Client: The target is a MORN repeat protein from the Terrabacteria group, and the sequence I have may be only one domain of it. The binder is an antibody Fv, numbered sequentially along each chain as shown.
Target sequence: MIRVDEDDLDSEPYGPVLHREKPFTGETEDRLPDGTLVSRTTYVNGLPDGPEKEWYNDGSLRSEGQFQRGVPVGVQRTWNPDGNLVREIEFSDGGRVLHRRGFDTAGNVLWEDAG
Starting binder, VH and VL: VH: EVKLEESGGGLVQPGGSMKLSCAASGFTYGFNITNWVRQSPEKGLEWVAEIIQFGKNGAIYYAESVKERFTILRDDSKSSVYLQMNSLRAEDTGIYYCSRPLGRGLRAFDYGMGVWGAGTTVTVSS VL: DIQMTQSPTSLSASVGETVTITCRTSENVYSFLTWYQQKQGKSPQVLVYNTNTLEDGVPSRFSGSGSGTQYSLKINSLQPEDFGTYYCQHDWSSRPTFGGGTKLEIK

The predicted pose of the binder on its target:
Amino acid sequence: MIRVDEDDLDSEPYGPVLHREKPFTGETEDRLPDGTLVSRTTYVNGLPDGPEKEWYNDGSLRSEGQFQRGVPVGVQRTWNPDGNLVREIEFSDGGRVLHRRGFDTAGNVLWEDAG
Amino acid sequence: EVKLEESGGGLVQPGGSMKLSCAASGFTYGFNITNWVRQSPEKGLEWVAEIIQFGKNGAIYYAESVKERFTILRDDSKSSVYLQMNSLRAEDTGIYYCSRPLGRGLRAFDYGMGVWGAGTTVTVSS
Amino acid sequence: DIQMTQSPTSLSASVGETVTITCRTSENVYSFLTWYQQKQGKSPQVLVYNTNTLEDGVPSRFSGSGSGTQYSLKINSLQPEDFGTYYCQHDWSSRPTFGGGTKLEIK
Repeated sequence: MIRVDEDDLDSEPYGPVLHREKPFTGETEDRLPDGTLVSRTTYVNGLPDGPEKEWYNDGSLRSEGQFQRGVPVGVQRTWNPDGNLVREIEFSDGGRVLHRRGFDTAGNVLWEDAG
Repeated sequence: EVKLEESGGGLVQPGGSMKLSCAASGFTYGFNITNWVRQSPEKGLEWVAEIIQFGKNGAIYYAESVKERFTILRDDSKSSVYLQMNSLRAEDTGIYYCSRPLGRGLRAFDYGMGVWGAGTTVTVSS
Repeated sequence: DIQMTQSPTSLSASVGETVTITCRTSENVYSFLTWYQQKQGKSPQVLVYNTNTLEDGVPSRFSGSGSGTQYSLKINSLQPEDFGTYYCQHDWSSRPTFGGGTKLEIK
């Protein structure tokens, strides 16, 4: 799997992401100047496909979710810096937002919107 | 680098209608979040509406104060989002901004309103 | 909706001073807290997001801190370009709300 810096890619609005003028397949990374990894996104044929993850500067997981052929699917989750789950967004197989949820530190749902 | 530009504001009488435009330029890809935020001396900054776009699909959310009177529309060929405002009231007067979060893709849900346009003024007055 | 209470509402300070603006939330926003600067006649600009992460290009004299329901923006060694209005904002829930603003004026 090829990994490239996000700044090395080209795209048009809602079109495929290109690397050296071809649809990109691989992972993109975004890093701080000191090399700290802050995000990684998986692409197939220029479209997000597979996991997308983000980290806080100390390496703890901040968010994760996934795409299938450019469409968000499944559940996107967000944690606070202390490692507590704080938000979820659930997508249908067609990428419709089904629910958004927020959580307290004990894991109880504080709020929920239907899509 | 994304840049946003609002247009379409002006003077309108109570009960009237107006359509605002938010045009985006610069890098964008198939997942974007756009917010409308308004500002008045009386209420300060107030979130109005949000559209989440992924490909040709999306979800739209409204503040309770504007629900059923305002409608977000999109035109992907122009990289534009519109805010159709109907049944306008004096309290809708303000500067209307569109904004996008700093993050792209799913990261956008965690990055606030990082990119703002210059705003367009709406005045609802008889 | 989560209420956002900024203090002070206005503040006069001299170039070179250090000031702190606070934002109190009616419920926990779990560090999903953003600070904006707005200069007269301009749109808001992000200074700090996620409580303590500086936006690219923002001078290091700005810093954010806090957790739970209490957050702060600190500006060390004020410069002439720092005068304007500052807003806090949460995006923890699906209905983001803003503080009422803090106007920072030159003494």
What kind of surface does the binder face?

Consultant: It faces a mixed one, made of strands and loops. One loop region runs from S11 to V17 and includes Y14. The strands in the middle bring charges close together: acidic E52 and E54 beside basic R62 and R87. Another area offers V86, F103, L110 and W111, with R100 and D113 near its edge, and the loop from G94 to V97 adds a further patch. In the starting model, VH covers much of this site while VL sits over V86, R87 and W111. The structures and the rankings alike are computed, not measured, so any of these predicted effects on binding may be mistaken.

Client: Trial 1 combines three mutations: VH R104->T in CDR-H3, VL Y30->R in CDR-L1 and VL S93->N in CDR-L3. How does it fare?

Consultant: It is inferior by the score, so the starting design remains the reference. There, R104 forms a salt bridge with target E6, Y30 lies against V86, D104 and L110, and S93 touches W111. After the change, the model places none of the three new residues with confidence. One plausible reason is that threonine has no charge to offer E6, but the three mutations come together and the blame can't be divided.

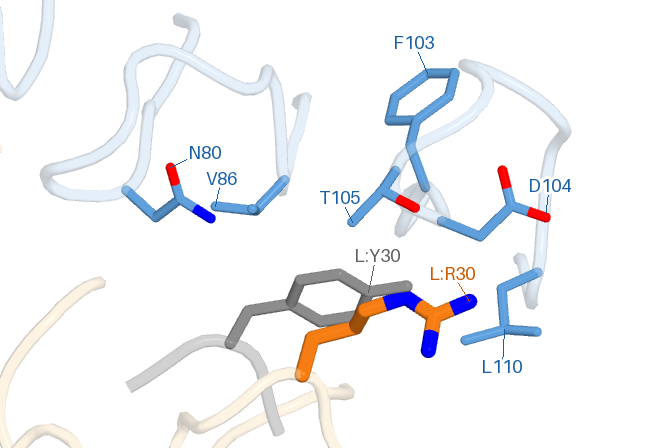
VL Y30->R near target N80, V86, F103, D104, T105 and L110, with the old side chain gray, the new one orange and the target's residues blue. Only one of the repeated predictions is pictured each time, with dashes for its possible hydrogen bonds; the text follows the consensus of the predictions, so the two can differ.

Client: Trial 2 pairs VL W92->F in CDR-L3 with VL S31->D in CDR-L1. What happens?

Consultant: This pair is far superior by the score and becomes the reference. W92 reaches V86, R87, G102, F103 and W111; F92 contacts G102, L110 and W111. Position 31 has no steady target contact before or after. The whole pose shifts: VH I52 now meets V97, A59 meets G115 and Y61 meets D113, while VH Q53 and D76 let go of Y14. Perhaps a smaller aromatic ring lets the binder settle differently, though the contacts don't show which mutation matters.

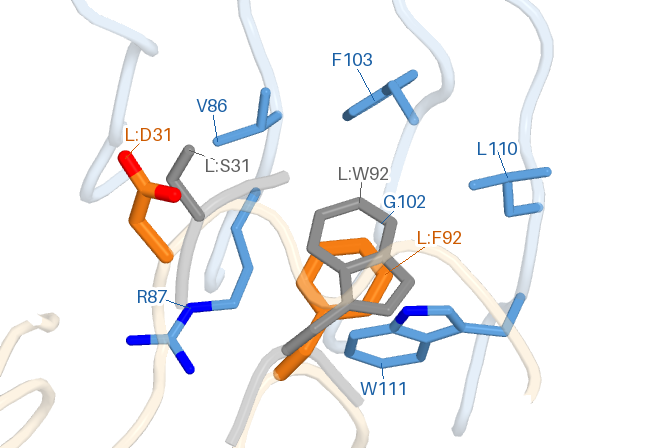
VL W92->F and S31->D, with target V86, R87, G102, F103, L110 and W111.

Client: Trial 3 changes that new F92 in VL to V, together with VH F54->M in CDR-H2. Do they help?

Consultant: No, the combination is inferior by the score, and the reference stands. M54 actually gains neighbors: F54 touches only P72, whereas methionine meets V71, P72, F91, G95, R96 and V97. On the light chain, V92 keeps W111 and adds a backbone H-bond to it, but loses G102 and L110. The smaller, non-aromatic valine may fill that area less well. Since both positions change at once, this stays a suspicion.

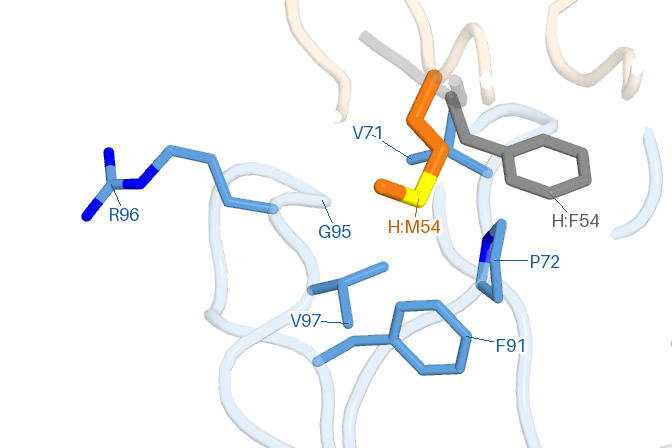
VH F54->M, with target V71, P72, F91, G95, R96 and V97.

Client: Trial 4 is a single mutation, VL D91->K in CDR-L3. Where does that land?

Consultant: By the score it is inferior, and the reference is unchanged. The backbone of residue 91 H-bonds to R87 either way, so that link survives. The pose moves, however: VH Y29 leaves L47 and A59 leaves G115, while VH R104 trades an H-bond with S11 for a salt bridge with E6. Putting a positive charge in the neighborhood of R87 could be unfavorable, but the lysine side chain has no close target partner, so the contacts don't settle the matter.

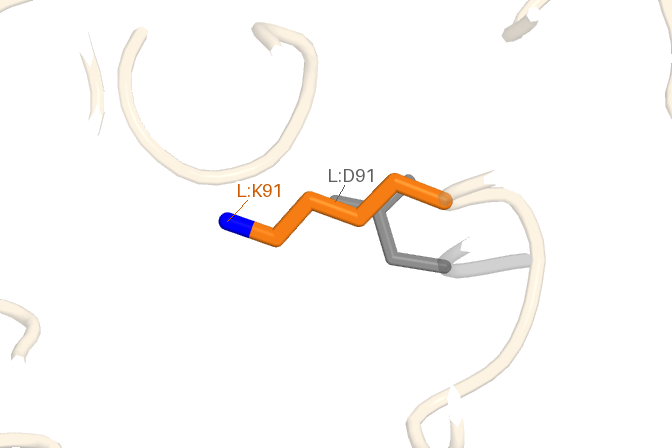
VL D91->K, with no target residue close enough to be drawn.

Client: Trial 5 lengthens an acid in CDR-H3: VH D110->E. The charge is the same, so does it matter?

Consultant: It does; the mutation is inferior by the score and isn't kept. D110 forms a salt bridge with R62 while sitting near E54, a like charge. E110 pairs with R87 instead, and H-bonds to Q76 and T78. That looks richer locally, but VH I52 loses V97 and L106 loses E54. The longer side chain may suit this spot less because it gives up R62, though the contacts alone don't fully explain the result.

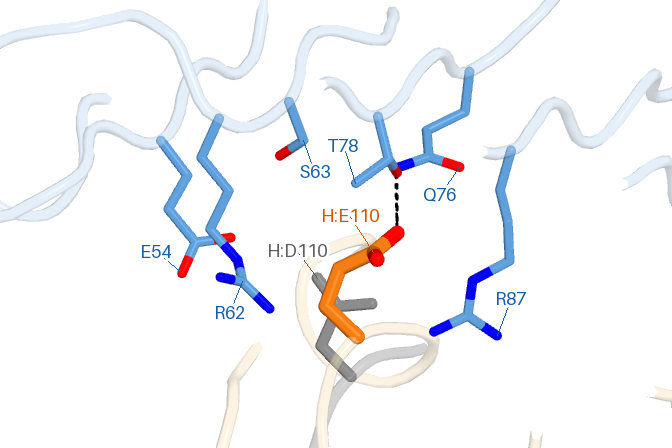
VH D110->E, with target E54, R62, S63, Q76, T78 and R87.

Client: Trial 6 takes the neighboring residue in CDR-H3, VH Y111->S. What does losing that ring do?

Consultant: The serine version is superior by the score and becomes the reference. In the starting pose Y111 meets E54 and R62, but since the shift in trial 2 it has no steady target contact, and S111 has none either. The differences lie elsewhere: VH R104 gains an H-bond to the backbone of G15 and contact with P48, while VH Y61 loses R100 and VL F32 loses V86. Removing a bulky ring that has no partner may give the loop room to place R104.

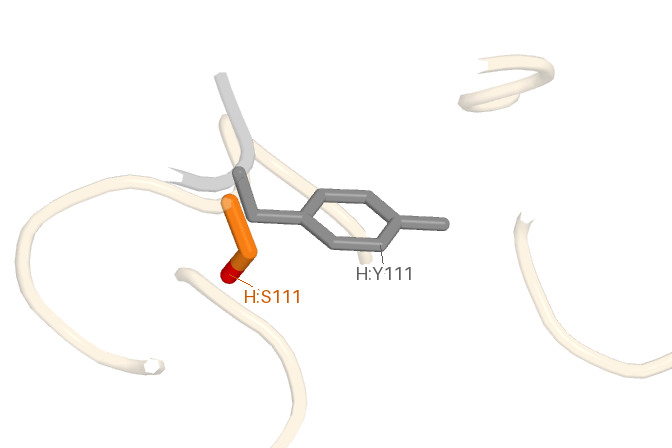
VH Y111->S, with no target residue close enough to be drawn.

Client: Trial 7 returns to CDR-H2 with VH F54->N. Is a polar residue acceptable there?

Consultant: It is neither superior nor inferior by the score, so the reference keeps F54. The phenylalanine lies against P72, F91 and G95. Asparagine touches V71 and G95, and its side chain H-bonds to the backbone of G95. That polar contact may make up for the lost aromatic surface.

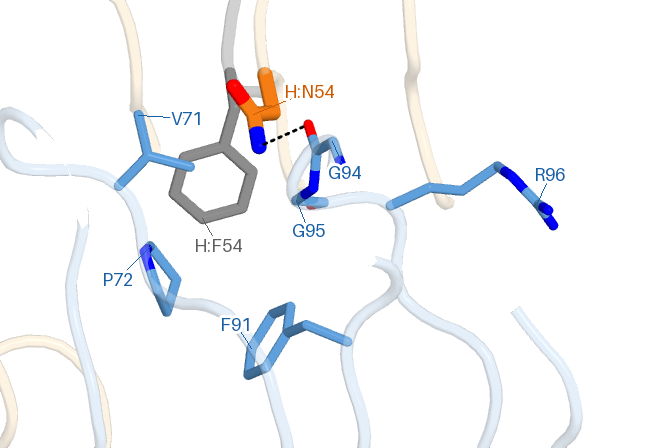
VH F54->N, with target V71, P72, F91, G94, G95 and R96.

Client: Trial 8 adds bulk in two places, VH G103->M in CDR-H3 and VL F32->W in CDR-L1. Does the larger surface pay off?

Consultant: The pair is far inferior by the score, and the reference holds. G103 only grazes P13 and Y14, and M103 has no steady contact at all. F32 touches T78 and R87; W32 keeps just R87. The pose shifts, costing VH T28 its H-bond to the backbone of Y14 and VH Y29 its contacts with Y14 and L47. The added size may simply not fit, but at which of the two positions remains open.

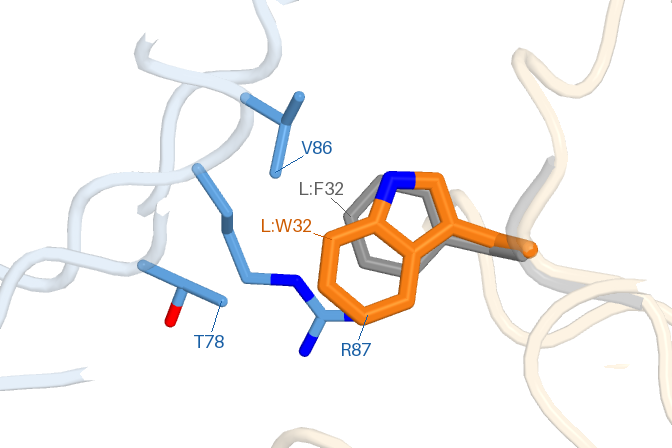
VL F32->W, the old binder laid onto the new pose, with target T78, V86 and R87.

Client: Trial 9 joins VH F27->W in CDR-H1 with VL S94->K in CDR-L3. What do the predictions say?

Consultant: They put it far inferior by the score, leaving the reference in place. W27 still rests against Y14, as F27 does. S94 H-bonds to D113, while K94 merely lies against it. Elsewhere, VH T28 loses the backbone of Y14, F54 loses P72 and N57 loses R96. Lysine's attraction to D113 may be offset by nearby R100, another positive charge, but the tryptophan could equally be at fault.

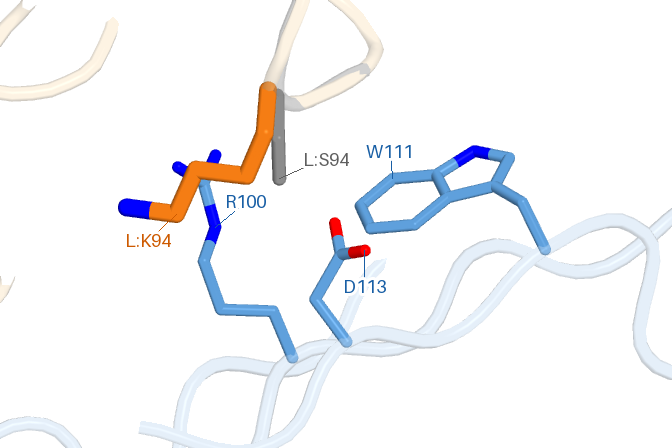
VL S94->K, with target R100, W111 and D113.

Client: Trial 10 changes only VH R104, in CDR-H3, to S. How much hangs on that arginine?

Consultant: A great deal, it seems: the mutation is far inferior by the score and is dropped. In the reference, the R104 side chain H-bonds to the backbone of E12 and G15 and lies against V17 and P48. S104 only brushes P48. Serine is probably too short to replace those contacts, and small gains by VH F54 at R96 and VL S94 at R100 don't compensate. With one mutation, the loss can be traced to this position.

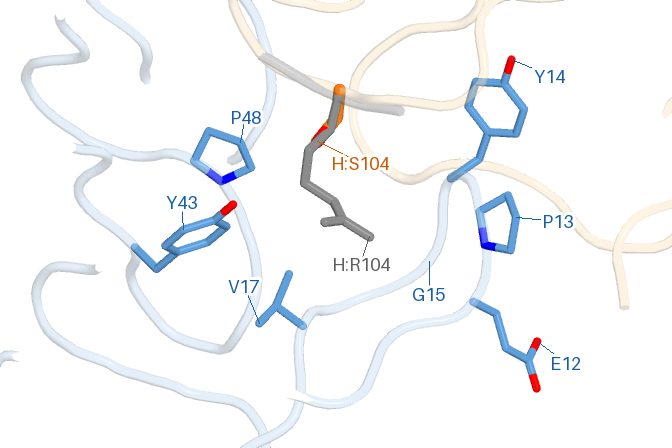
VH R104->S, with target E12, P13, Y14, G15, V17, Y43 and P48.

Client: Trial 11 is next door in CDR-H3, VH G105->E. Can a side chain be added there?

Consultant: Not profitably; it is inferior by the score, and the reference stays. G105 skims P48, E52 and F67, and E105 rests more firmly against P48 and F67. Yet around it VH T28 and P101 lose their H-bonds to Y14, and L102 loses P13. A new negative charge close to E52 may be repelled.

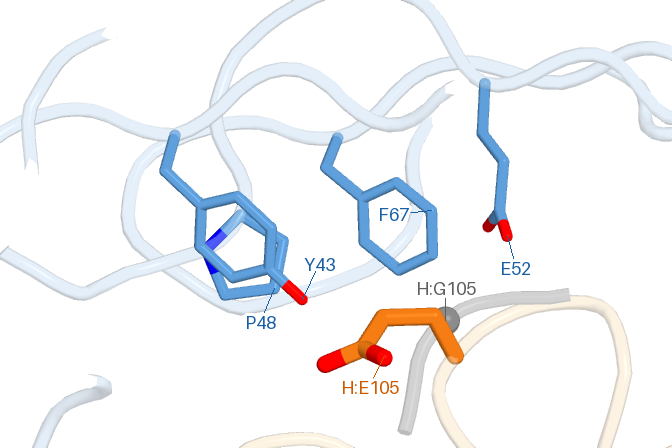
VH G105->E, with target Y43, P48, E52 and F67.

Client: Trial 12 has three mutations: VH T28->S in CDR-H1, VH G58->I in CDR-H2 and VL S94->D in CDR-L3. What is the verdict?

Consultant: Far inferior by the score, so nothing is carried forward. T28 H-bonds to the backbone of Y14 through both its backbone and its side chain; S28 just skims S11, E12 and Y14. I58 does little more than graze R96. D94 touches R100 but sits close to D113, where two negative charges likely repel. VH R104 also loses V17 and P48. No single mutation can be held responsible.

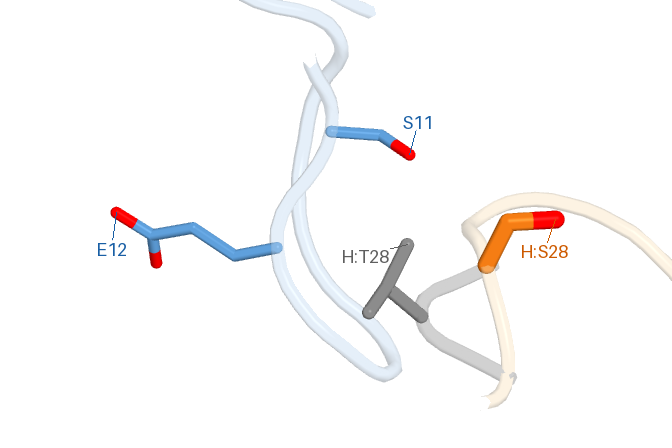
VH T28->S, the old binder laid onto the new pose, with target S11 and E12.

Client: Trial 13 also has three: VH R107->K in CDR-H3, VL T51->I in CDR-L2 and VL S94->T in CDR-L3. And this one?

Consultant: The trio is superior by the score and becomes the reference. K107 skims E54 just as R107 does, and position 51 has no steady target contact either way. T94 gives up the H-bond to D113 and lies against R100 instead. Nearby, VL Y30 gains an H-bond to the backbone of F103 but loses L110, D31 forms a salt bridge with R62, and F92 gains a backbone H-bond to R87. The new pairing of opposite charges at R62 may help, but credit can't be assigned to any one mutation.

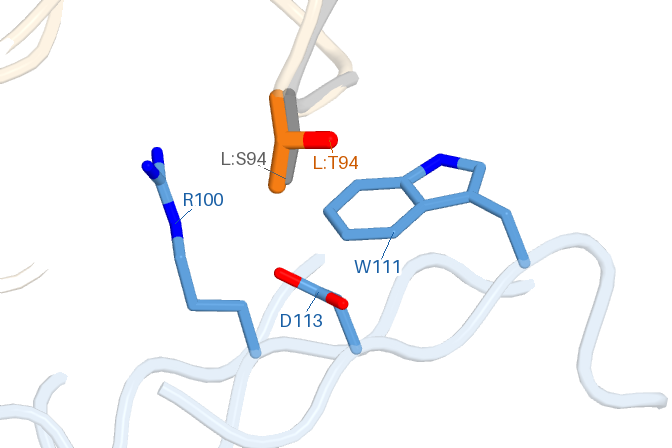
VL S94->T, with target R100, W111 and D113.

Client: Trial 14 puts VH D110->Y in CDR-H3 together with VL F32->M in CDR-L1. Does the reference change?

Consultant: It doesn't; the pair is far inferior by the score. D110 holds its salt bridge with R62, whereas Y110 H-bonds to E54 and lies against E54 and R62. M32 keeps T78 and R87 and adds V86. Farther off, VH I52 loses V97, R104 loses V17 and F109 loses P72. Giving up the negative charge that pairs with R62 is a likely cost, though the methionine may contribute.

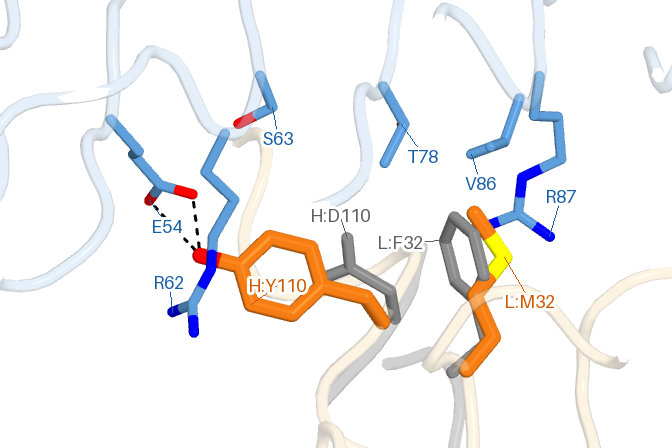
VL F32->M and VH D110->Y, with target E54, R62, S63, T78, V86 and R87.

Client: So which design comes out on top, and what sets it apart?

Consultant: The best is the reference from trial 13, far superior to the start by the score. It carries VH R107->K and Y111->S, and VL S31->D, T51->I, W92->F and S94->T.
Final binder, VH and VL: VH: EVKLEESGGGLVQPGGSMKLSCAASGFTYGFNITNWVRQSPEKGLEWVAEIIQFGKNGAIYYAESVKERFTILRDDSKSSVYLQMNSLRAEDTGIYYCSRPLGRGLKAFDSGMGVWGAGTTVTVSS VL: DIQMTQSPTSLSASVGETVTITCRTSENVYDFLTWYQQKQGKSPQVLVYNINTLEDGVPSRFSGSGSGTQYSLKINSLQPEDFGTYYCQHDFSTRPTFGGGTKLEIK

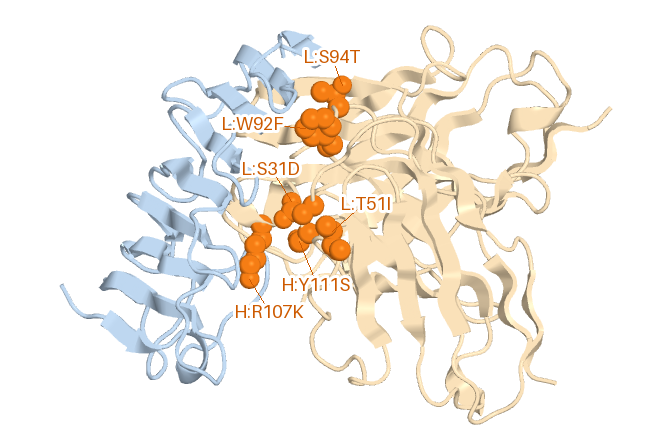
The whole final complex, with the target pale blue, the binder pale orange and the side chains that differ from the start as orange spheres.

Client: What does this target want from a binder?

Consultant: The predictions favor a long, basic side chain at VH 104, able to reach the backbone of E12 and G15; serine alone there costs a lot. They favor aspartate at VH 110, facing R62, since even glutamate is inferior. Beside these, VH L106 and F109 supply much of the nonpolar contact, around F67, I89 and F91, although neither is ever varied.

On VL, phenylalanine at 92 suits the area around G102, L110 and W111; it arrives with S31->D, and valine, tested alongside another mutation, does worse. F32 looks worth keeping, as both replacements sit in far inferior pairs. At VL 94, between R100 and D113, small uncharged residues appear in every reference, while lysine and aspartate appear only in losing combinations. VL D91 is better left acidic than made basic.

VH 54 is more forgiving, with asparagine matching phenylalanine. What to avoid is a new negative charge near E52, as at VH 105, and, more tentatively, extra bulk at VH 103 or VL 32. A large side chain without a partner, like Y111 in VH, may be better trimmed.